Q: The target is a dinitrogenase iron-molybdenum cofactor biosynthesis protein from Bacteroidales, with this sequence: MKVAITSSGKELTSLPDKRFGRCNYFVIYDTENDSVEVVDNPNRDHNEGAGPAAVQLIASKGAGKIITGHLGDKAATVAKRLGMEMTPLDDNQRSVEEVIQMIRQNN

The starting design is an 80-residue minibinder: MLSKEEVRKIMREAFKGLGFPPELIKELLSFDEPLYPQDDDDFEYIAELLRERGFKEELEKLPEAFRKAAEAYRAAKAAQ

Structure prediction before any mutation:
Amino acid sequence: MKVAITSSGKELTSLPDKRFGRCNYFVIYDTENDSVEVVDNPNRDHNEGAGPAAVQLIASKGAGKIITGHLGDKAATVAKRLGMEMTPLDDNQRSVEEVIQMIRQNN
Amino acid sequence: MLSKEEVRKIMREAFKGLGFPPELIKELLSFDEPLYPQDDDDFEYIAELLRERGFKEELEKLPEAFRKAAEAYRAAKAAQ
């Protein structure tokens, strides 16, 4: 399964972003291959609709799960309609690589 | 679209009009990508933050403040 994690930077040492649709990057972690893809978020500067557009983007990358800070109601609705799981971050103090490590330990 | 600095200026005036403490204003203006007054997700982000921190009066005024900020955005865009 591919898991999309919001990221403030390209490096896995980056912190996740607090806002889903406005994050700088998505990190797509493939739990089957233990591989990572870093994806730019072209929707981050839209003056509206950034969240729902970002859901469509990560779905096009094959993500079945989102790990993020705030996720708005419209974006959540689109994600549910696409059959995606959504897990809120319990805090934004763990780096993306730490989040990945937690995923590995629960798989 | 307005520049990020122009959007931050609009949002700063909105936050000041709501009476936010300076530290909260600084926090909300510190994002790499600003909060946009037309975006439902950005509105919901602020609303939840206000609720969690007990800013009840400010939360009640937030919808009108965002509407006015969105009007200011459109006016500034049209002037370009």

Where do they meet?

A: At a target patch that includes basic K18, R19, R22, R44 and K74, a loop from H46 to G49, and the stretch from H70 to D73. The binder covers it with a loop running through F31 to D39 and the acidic start of its third helix. All structures and binding effects here, however plausible, are computed predictions rather than measurements.

Q: Might the variant with P34->A and L35->H be expected to bind more poorly?

A: Yes, poorer binding is expected. In the starting binder's loop, the P34 backbone hydrogen-bonds to target R19, and L35 rests against that arginine. The variant has no reliable placement. Alanine keeps the backbone carbonyl but lacks proline's rigidity, which may matter, though the histidine could equally be responsible.

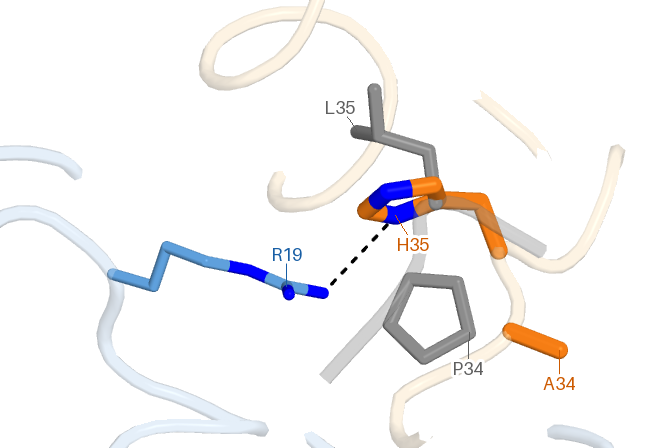
P34->A and L35->H beside target R19, with old side chains gray, new ones orange and target residues blue. These views use one predicted model apiece and draw its polar contacts as dashes; only those that persist from model to model count as bonds in the text.

Q: Would D39->S, D41->W and E44->M together tighten or loosen the grip?

A: Loosen it, by prediction. Binder D39 forms a salt bridge with target R22, while binder D41 and E44, in the third helix, lie against target G72 and D73. How the variant docks is uncertain. Removing three acids probably suits this basic patch poorly, even though it relieves the like-charge pairing with D73.

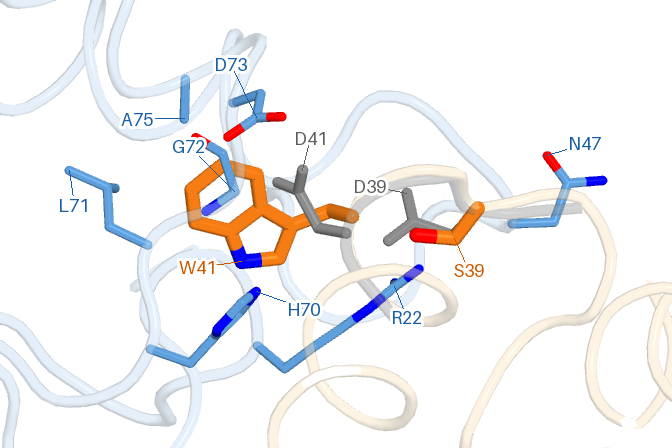
D41->W and D39->S, overlaid on the earlier design's pose, near target R22, N47 and H70 to D73.

Q: With D40->P, D42->P and Y73->F, is binding less or more avid than for the parent sequence?

A: Less avid, the modelling says, and no dependable pose emerges. Binder D40 pairs with target K74, and binder D42 with target R19 and R22. Prolines cannot make those salt bridges and may distort the helix. Binder Y73, in the fourth helix, only grazes target N47, and its share in the result is unknown.

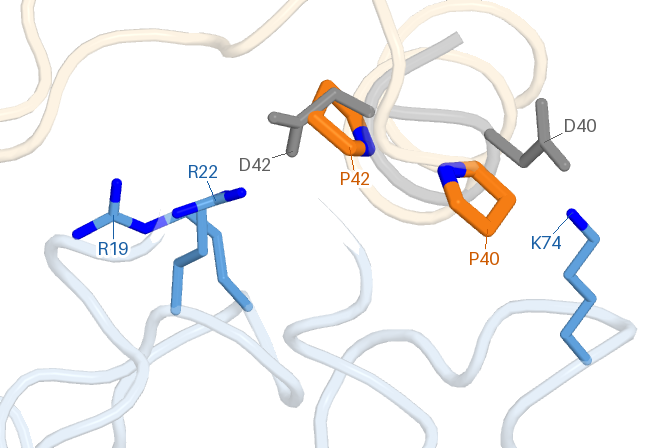
D40->P and D42->P with target R19, R22 and K74.

Q: Does E33->D favour binding or disfavour it?

A: It is predicted to disfavour it. Binder E33 hydrogen-bonds through its backbone to target R19 and lies along target R22, R44 and D45. Aspartate keeps the charge but is one methylene shorter, and the docking becomes unclear. This lone substitution suggests that reach matters here.

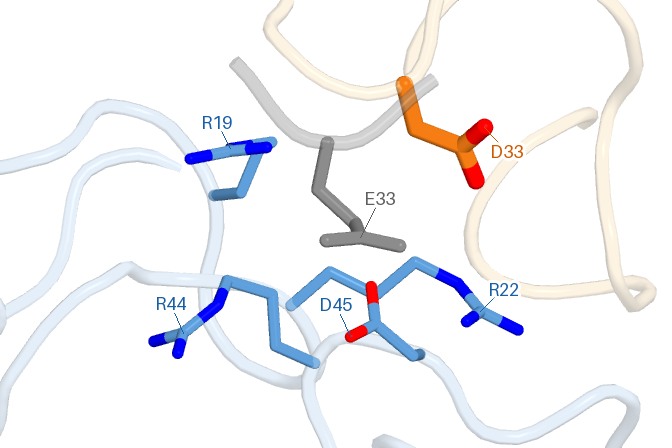
E33->D among target R19, R22, R44 and D45.

Q: Do Y36->V, D39->E and D40->Q strengthen or weaken the complex?

A: They weaken it in the prediction, leaving no trustworthy arrangement. Binder Y36 spans target R22, D45 and N47, which valine is probably too short to do. Glutamate at 39 could shift the salt bridge to target R22, and glutamine at 40 lacks the charge to pair with target K74. These effects cannot be separated.

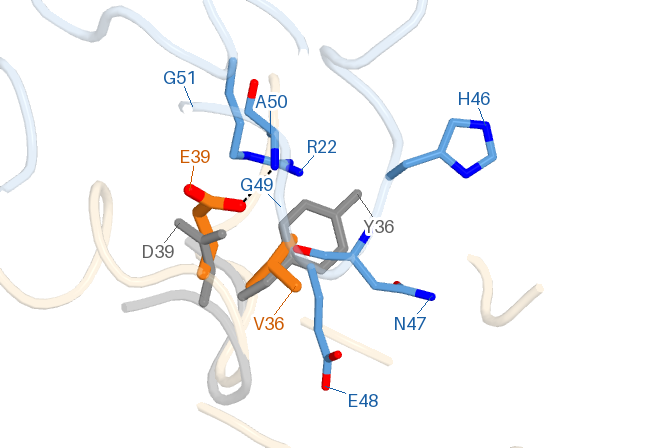
D39->E and Y36->V near target R22 and H46 to G51.

Q: Categorise R51->K: affinity-enhancing, affinity-reducing or affinity-neutral.

A: Affinity-enhancing, as computed, so this variant becomes the parent sequence. Neither arginine nor lysine at this position in the binder's third helix makes lasting contact with the target, and binder M1 stops packing against target D45. The contacts do not explain the gain.

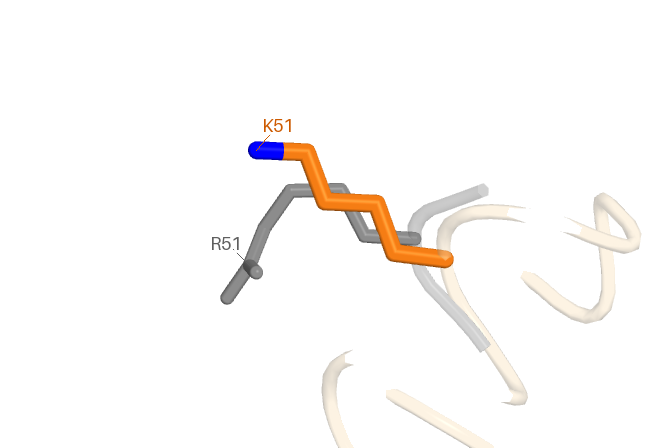
R51->K, with no target residue close enough to be drawn.

Q: Should F31->Y with Y36->E be expected to bind more poorly?

A: Yes, far poorer binding is expected, with no well-defined pose. Binder F31 leans on target R19, and tyrosine retains its ring. Glutamate at 36 is the more drastic change, removing an aromatic surface and bringing negative charge near target D45. That makes it the likelier cause, though unproven.

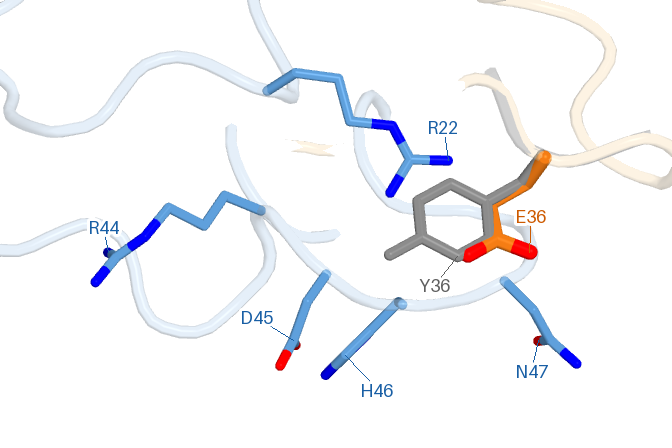
Y36->E, overlaid on the earlier design's pose, with target R22 and R44 to N47.

Q: Would D39->T, Y45->E and E48->L tighten or loosen the hold?

A: Loosen it greatly, according to the prediction. In the parent sequence, binder D39 pairs with target R22, binder Y45 lies across target K18, R19 and H70, and binder E48 hydrogen-bonds to that histidine. The variant finds no convincing fit, plausibly because it gives up a charge pair, a broad ring and a hydrogen-bonding side chain at once.

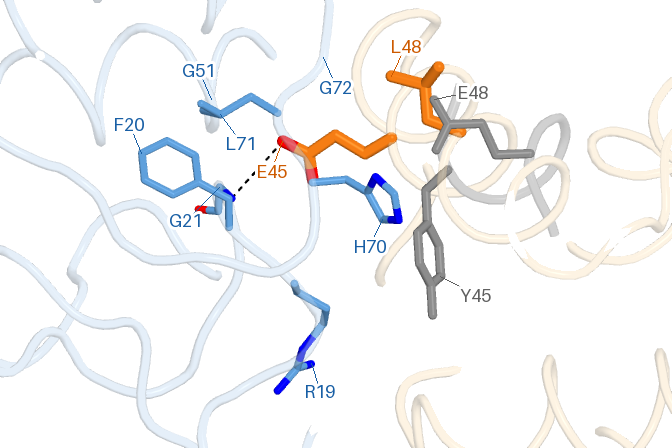
Y45->E and E48->L near target R19 to G21 and H70 to G72.

Q: Does the variant with E33->K, Y36->F and D39->L bind less or more avidly?

A: Much less avidly, by prediction, and its position on the target is unresolved. Lysine at 33 puts positive charge where glutamate meets target R22 and R44, and leucine at 39 cannot form the salt bridge to R22. Either could outweigh the loss of a hydroxyl at 36.

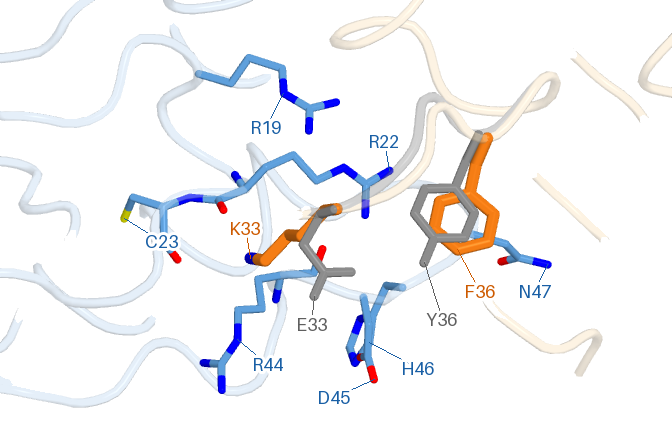
E33->K and Y36->F, overlaid on the earlier design's pose, near target R19, R22 and R44 to N47.

Q: Do Y36->R and D41->E favour binding or disfavour it?

A: They are predicted to favour it, and both pass into the parent sequence. Binder E41 still rests on target G72, as aspartate does, but adds hydrogen bonds to the backbone of target F20 and G21, presumably through its longer reach. Binder R36 keeps tyrosine's packing against target R22 and N47 and hydrogen-bonds to N47, despite sharing R22's charge.

Binder Y73 also engages target N47, while binder E33 and D39 lose their packing on target R22 and E48, respectively. Neither substitution can be credited alone.

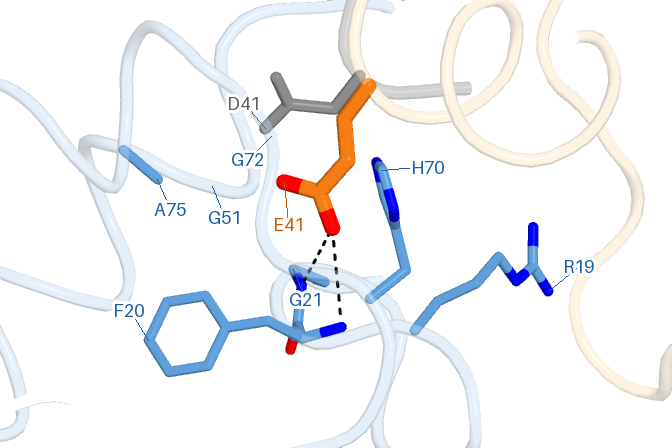
D41->E with target R19, F20, G21, H70 and G72.

Q: Do L35->K and E48->L strengthen or weaken the complex?

A: They weaken it sharply in the modelling, and the pose is no longer dependable. Binder L35 only brushes target R19, but lysine there could repel it. Leucine at binder position 48 cannot keep the hydrogen bond to target H70. Either loss of complementarity could account for the drop.

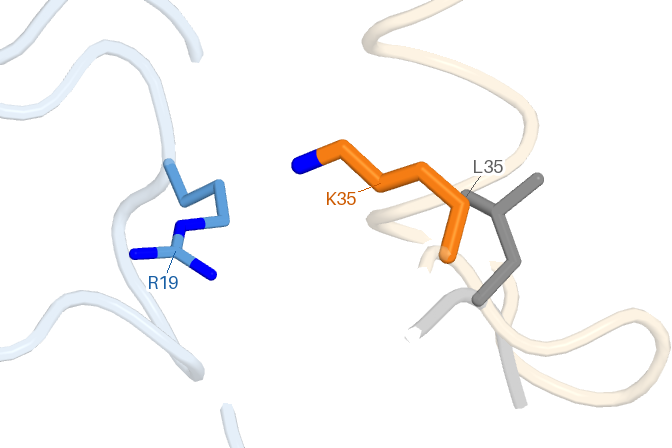
L35->K beside target R19.

Q: Is E33->Q with P34->Q affinity-enhancing, affinity-reducing or affinity-neutral?

A: Strongly affinity-reducing, as computed, with no clear docking. Binder E33 makes a backbone hydrogen bond to target R19 and lies against target R44 and D45, and glutamine keeps its length while dropping its charge. Binder P34 scarcely meets R19 in this parent sequence, so any harm from replacing it may come through the loop's shape.

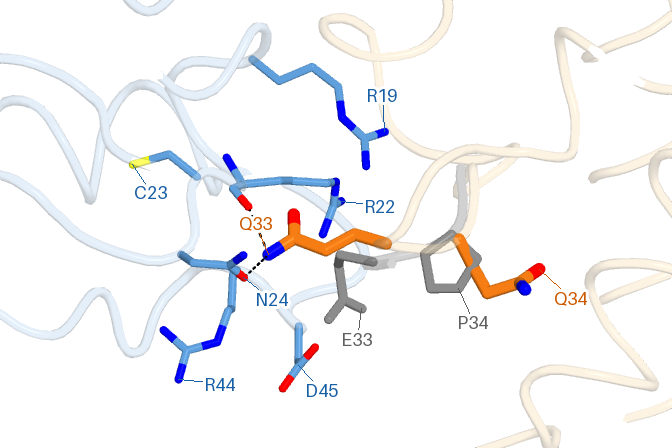
E33->Q and P34->Q near target R19, R22, N24, R44 and D45.

Q: Might F31->Y, E33->Q and Y73->F together be expected to bind more poorly?

A: No; this variant should bind better, and it becomes the parent sequence. Binder Y31 rests on target R19 as phenylalanine does. Binder Q33 keeps the backbone bond to R19 and the contact with target R44, and trades target D45 for R22. Binder F73 stays against target N47 without tyrosine's hydrogen bond. Elsewhere, binder D39 regains contact with target E48, and binder E41 bonds to the target's G72 backbone.

Each substitution also appears in an earlier, poorer variant, so its companions there probably do the damage. In particular, suspicion falls on P34->Q.

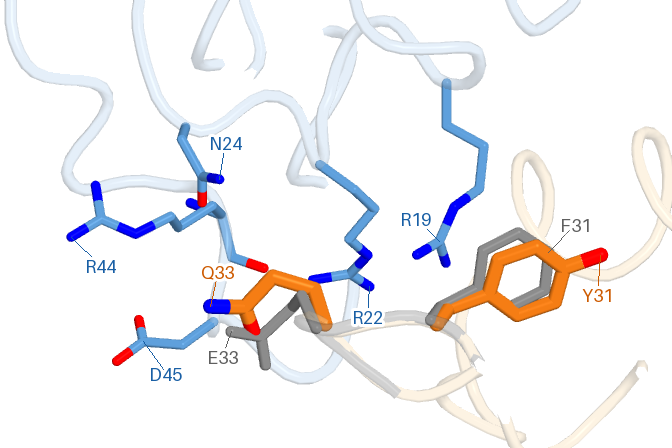
E33->Q and F31->Y with target R19, R22, N24, R44 and D45.

Q: Would M1->S, L29->T and D32->E tighten or loosen the grip?

A: Tighten it, by prediction, and all three are carried forward. In the binder's loop, D32 hardly reaches target N24, whereas the longer glutamate hydrogen-bonds to it. Binder M1 only skims target D45, and neither S1 nor either residue at 29, in the second helix, holds any contact.

Binder P34 recovers its backbone bond to target R19, while binder Y31, R36 and E41 lose contacts with target R19, D45 and F20, respectively. The new bond to N24 is a plausible contributor, but it is not isolated here.

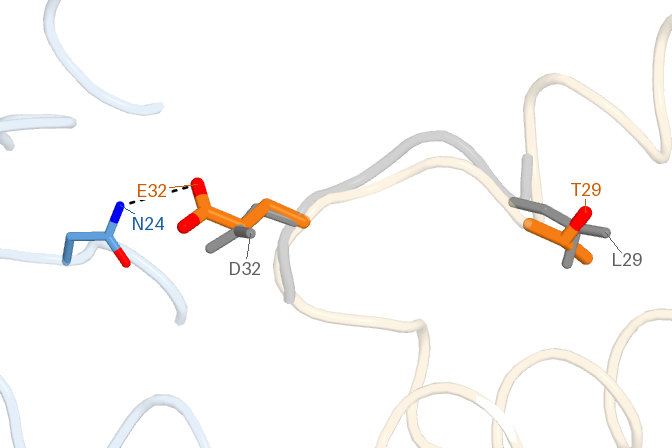
D32->E and L29->T, with target N24.

Q: With E32->I, is binding less or more avid than for the parent sequence?

A: Far less avid, the prediction says. Binder E32 hydrogen-bonds to target N24, while isoleucine has no polar tip and keeps no contact with the target. As the only substitution, it shows that this position matters, probably through that bond.

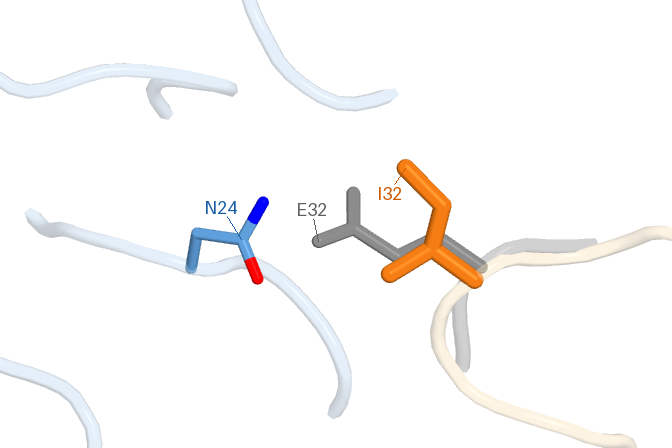
E32->I beside target N24.

Q: Do D39->Y, E41->L and F73->H favour binding or disfavour it?

A: They are predicted to disfavour it heavily, and no credible pose remains. Tyrosine at 39 forfeits the salt bridge to target R22, and leucine at 41 cannot accept hydrogen bonds from the backbone of target G21 and G72. Histidine also alters the ring lying against target N47. The lost carboxylates are the likeliest explanation.

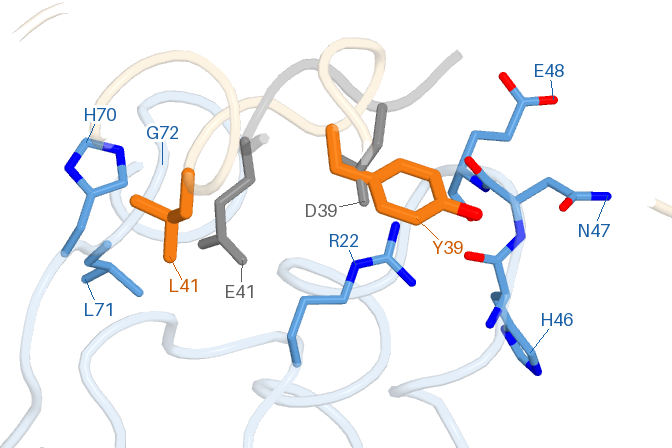
E41->L and D39->Y, overlaid on the earlier design's pose, near target R22, H46 to E48 and H70 to G72.

Q: Which design comes out best overall?

A: The one carrying M1->S, L29->T, F31->Y, D32->E, E33->Q, Y36->R, D41->E, R51->K and Y73->F. It is predicted to bind far better than the starting design, with a confidently modelled interface.

Its sequence is: SLSKEEVRKIMREAFKGLGFPPELIKELTSYEQPLRPQDDEDFEYIAELLKERGFKEELEKLPEAFRKAAEAFRAAKAAQ

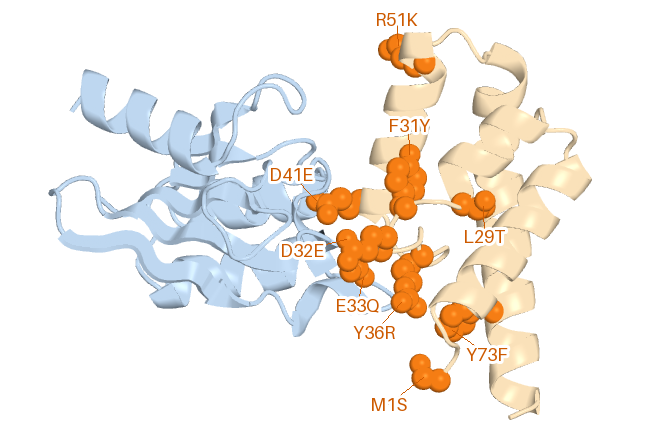
The whole final complex, with the target pale blue, the binder pale orange and side chains that differ from the start as orange spheres.

Q: What does this target want from a binder?

A: The predictions favour an acidic face, with binder D39, D40 and D42 pairing with target R19, R22 and K74. They also favour polar side chains with reach: binder E41 to the target backbone at G21 and G72, binder E32 and Q33 to target N24, binder R36 to target N47, and binder E48 to target H70. Binder P34 bonds through its backbone to target R19, and rings at binder 45 and 73 cover target H70 and N47, respectively.

They argue against shortening binder position 33 to aspartate, putting isoleucine at 32, or swapping the acids at 39, 41 and 48 for hydrophobic residues. Every variant that replaces binder P34, L35 or D39 also fares worse. Apart from positions 32 and 33, these warnings rest on combined substitutions and are less certain.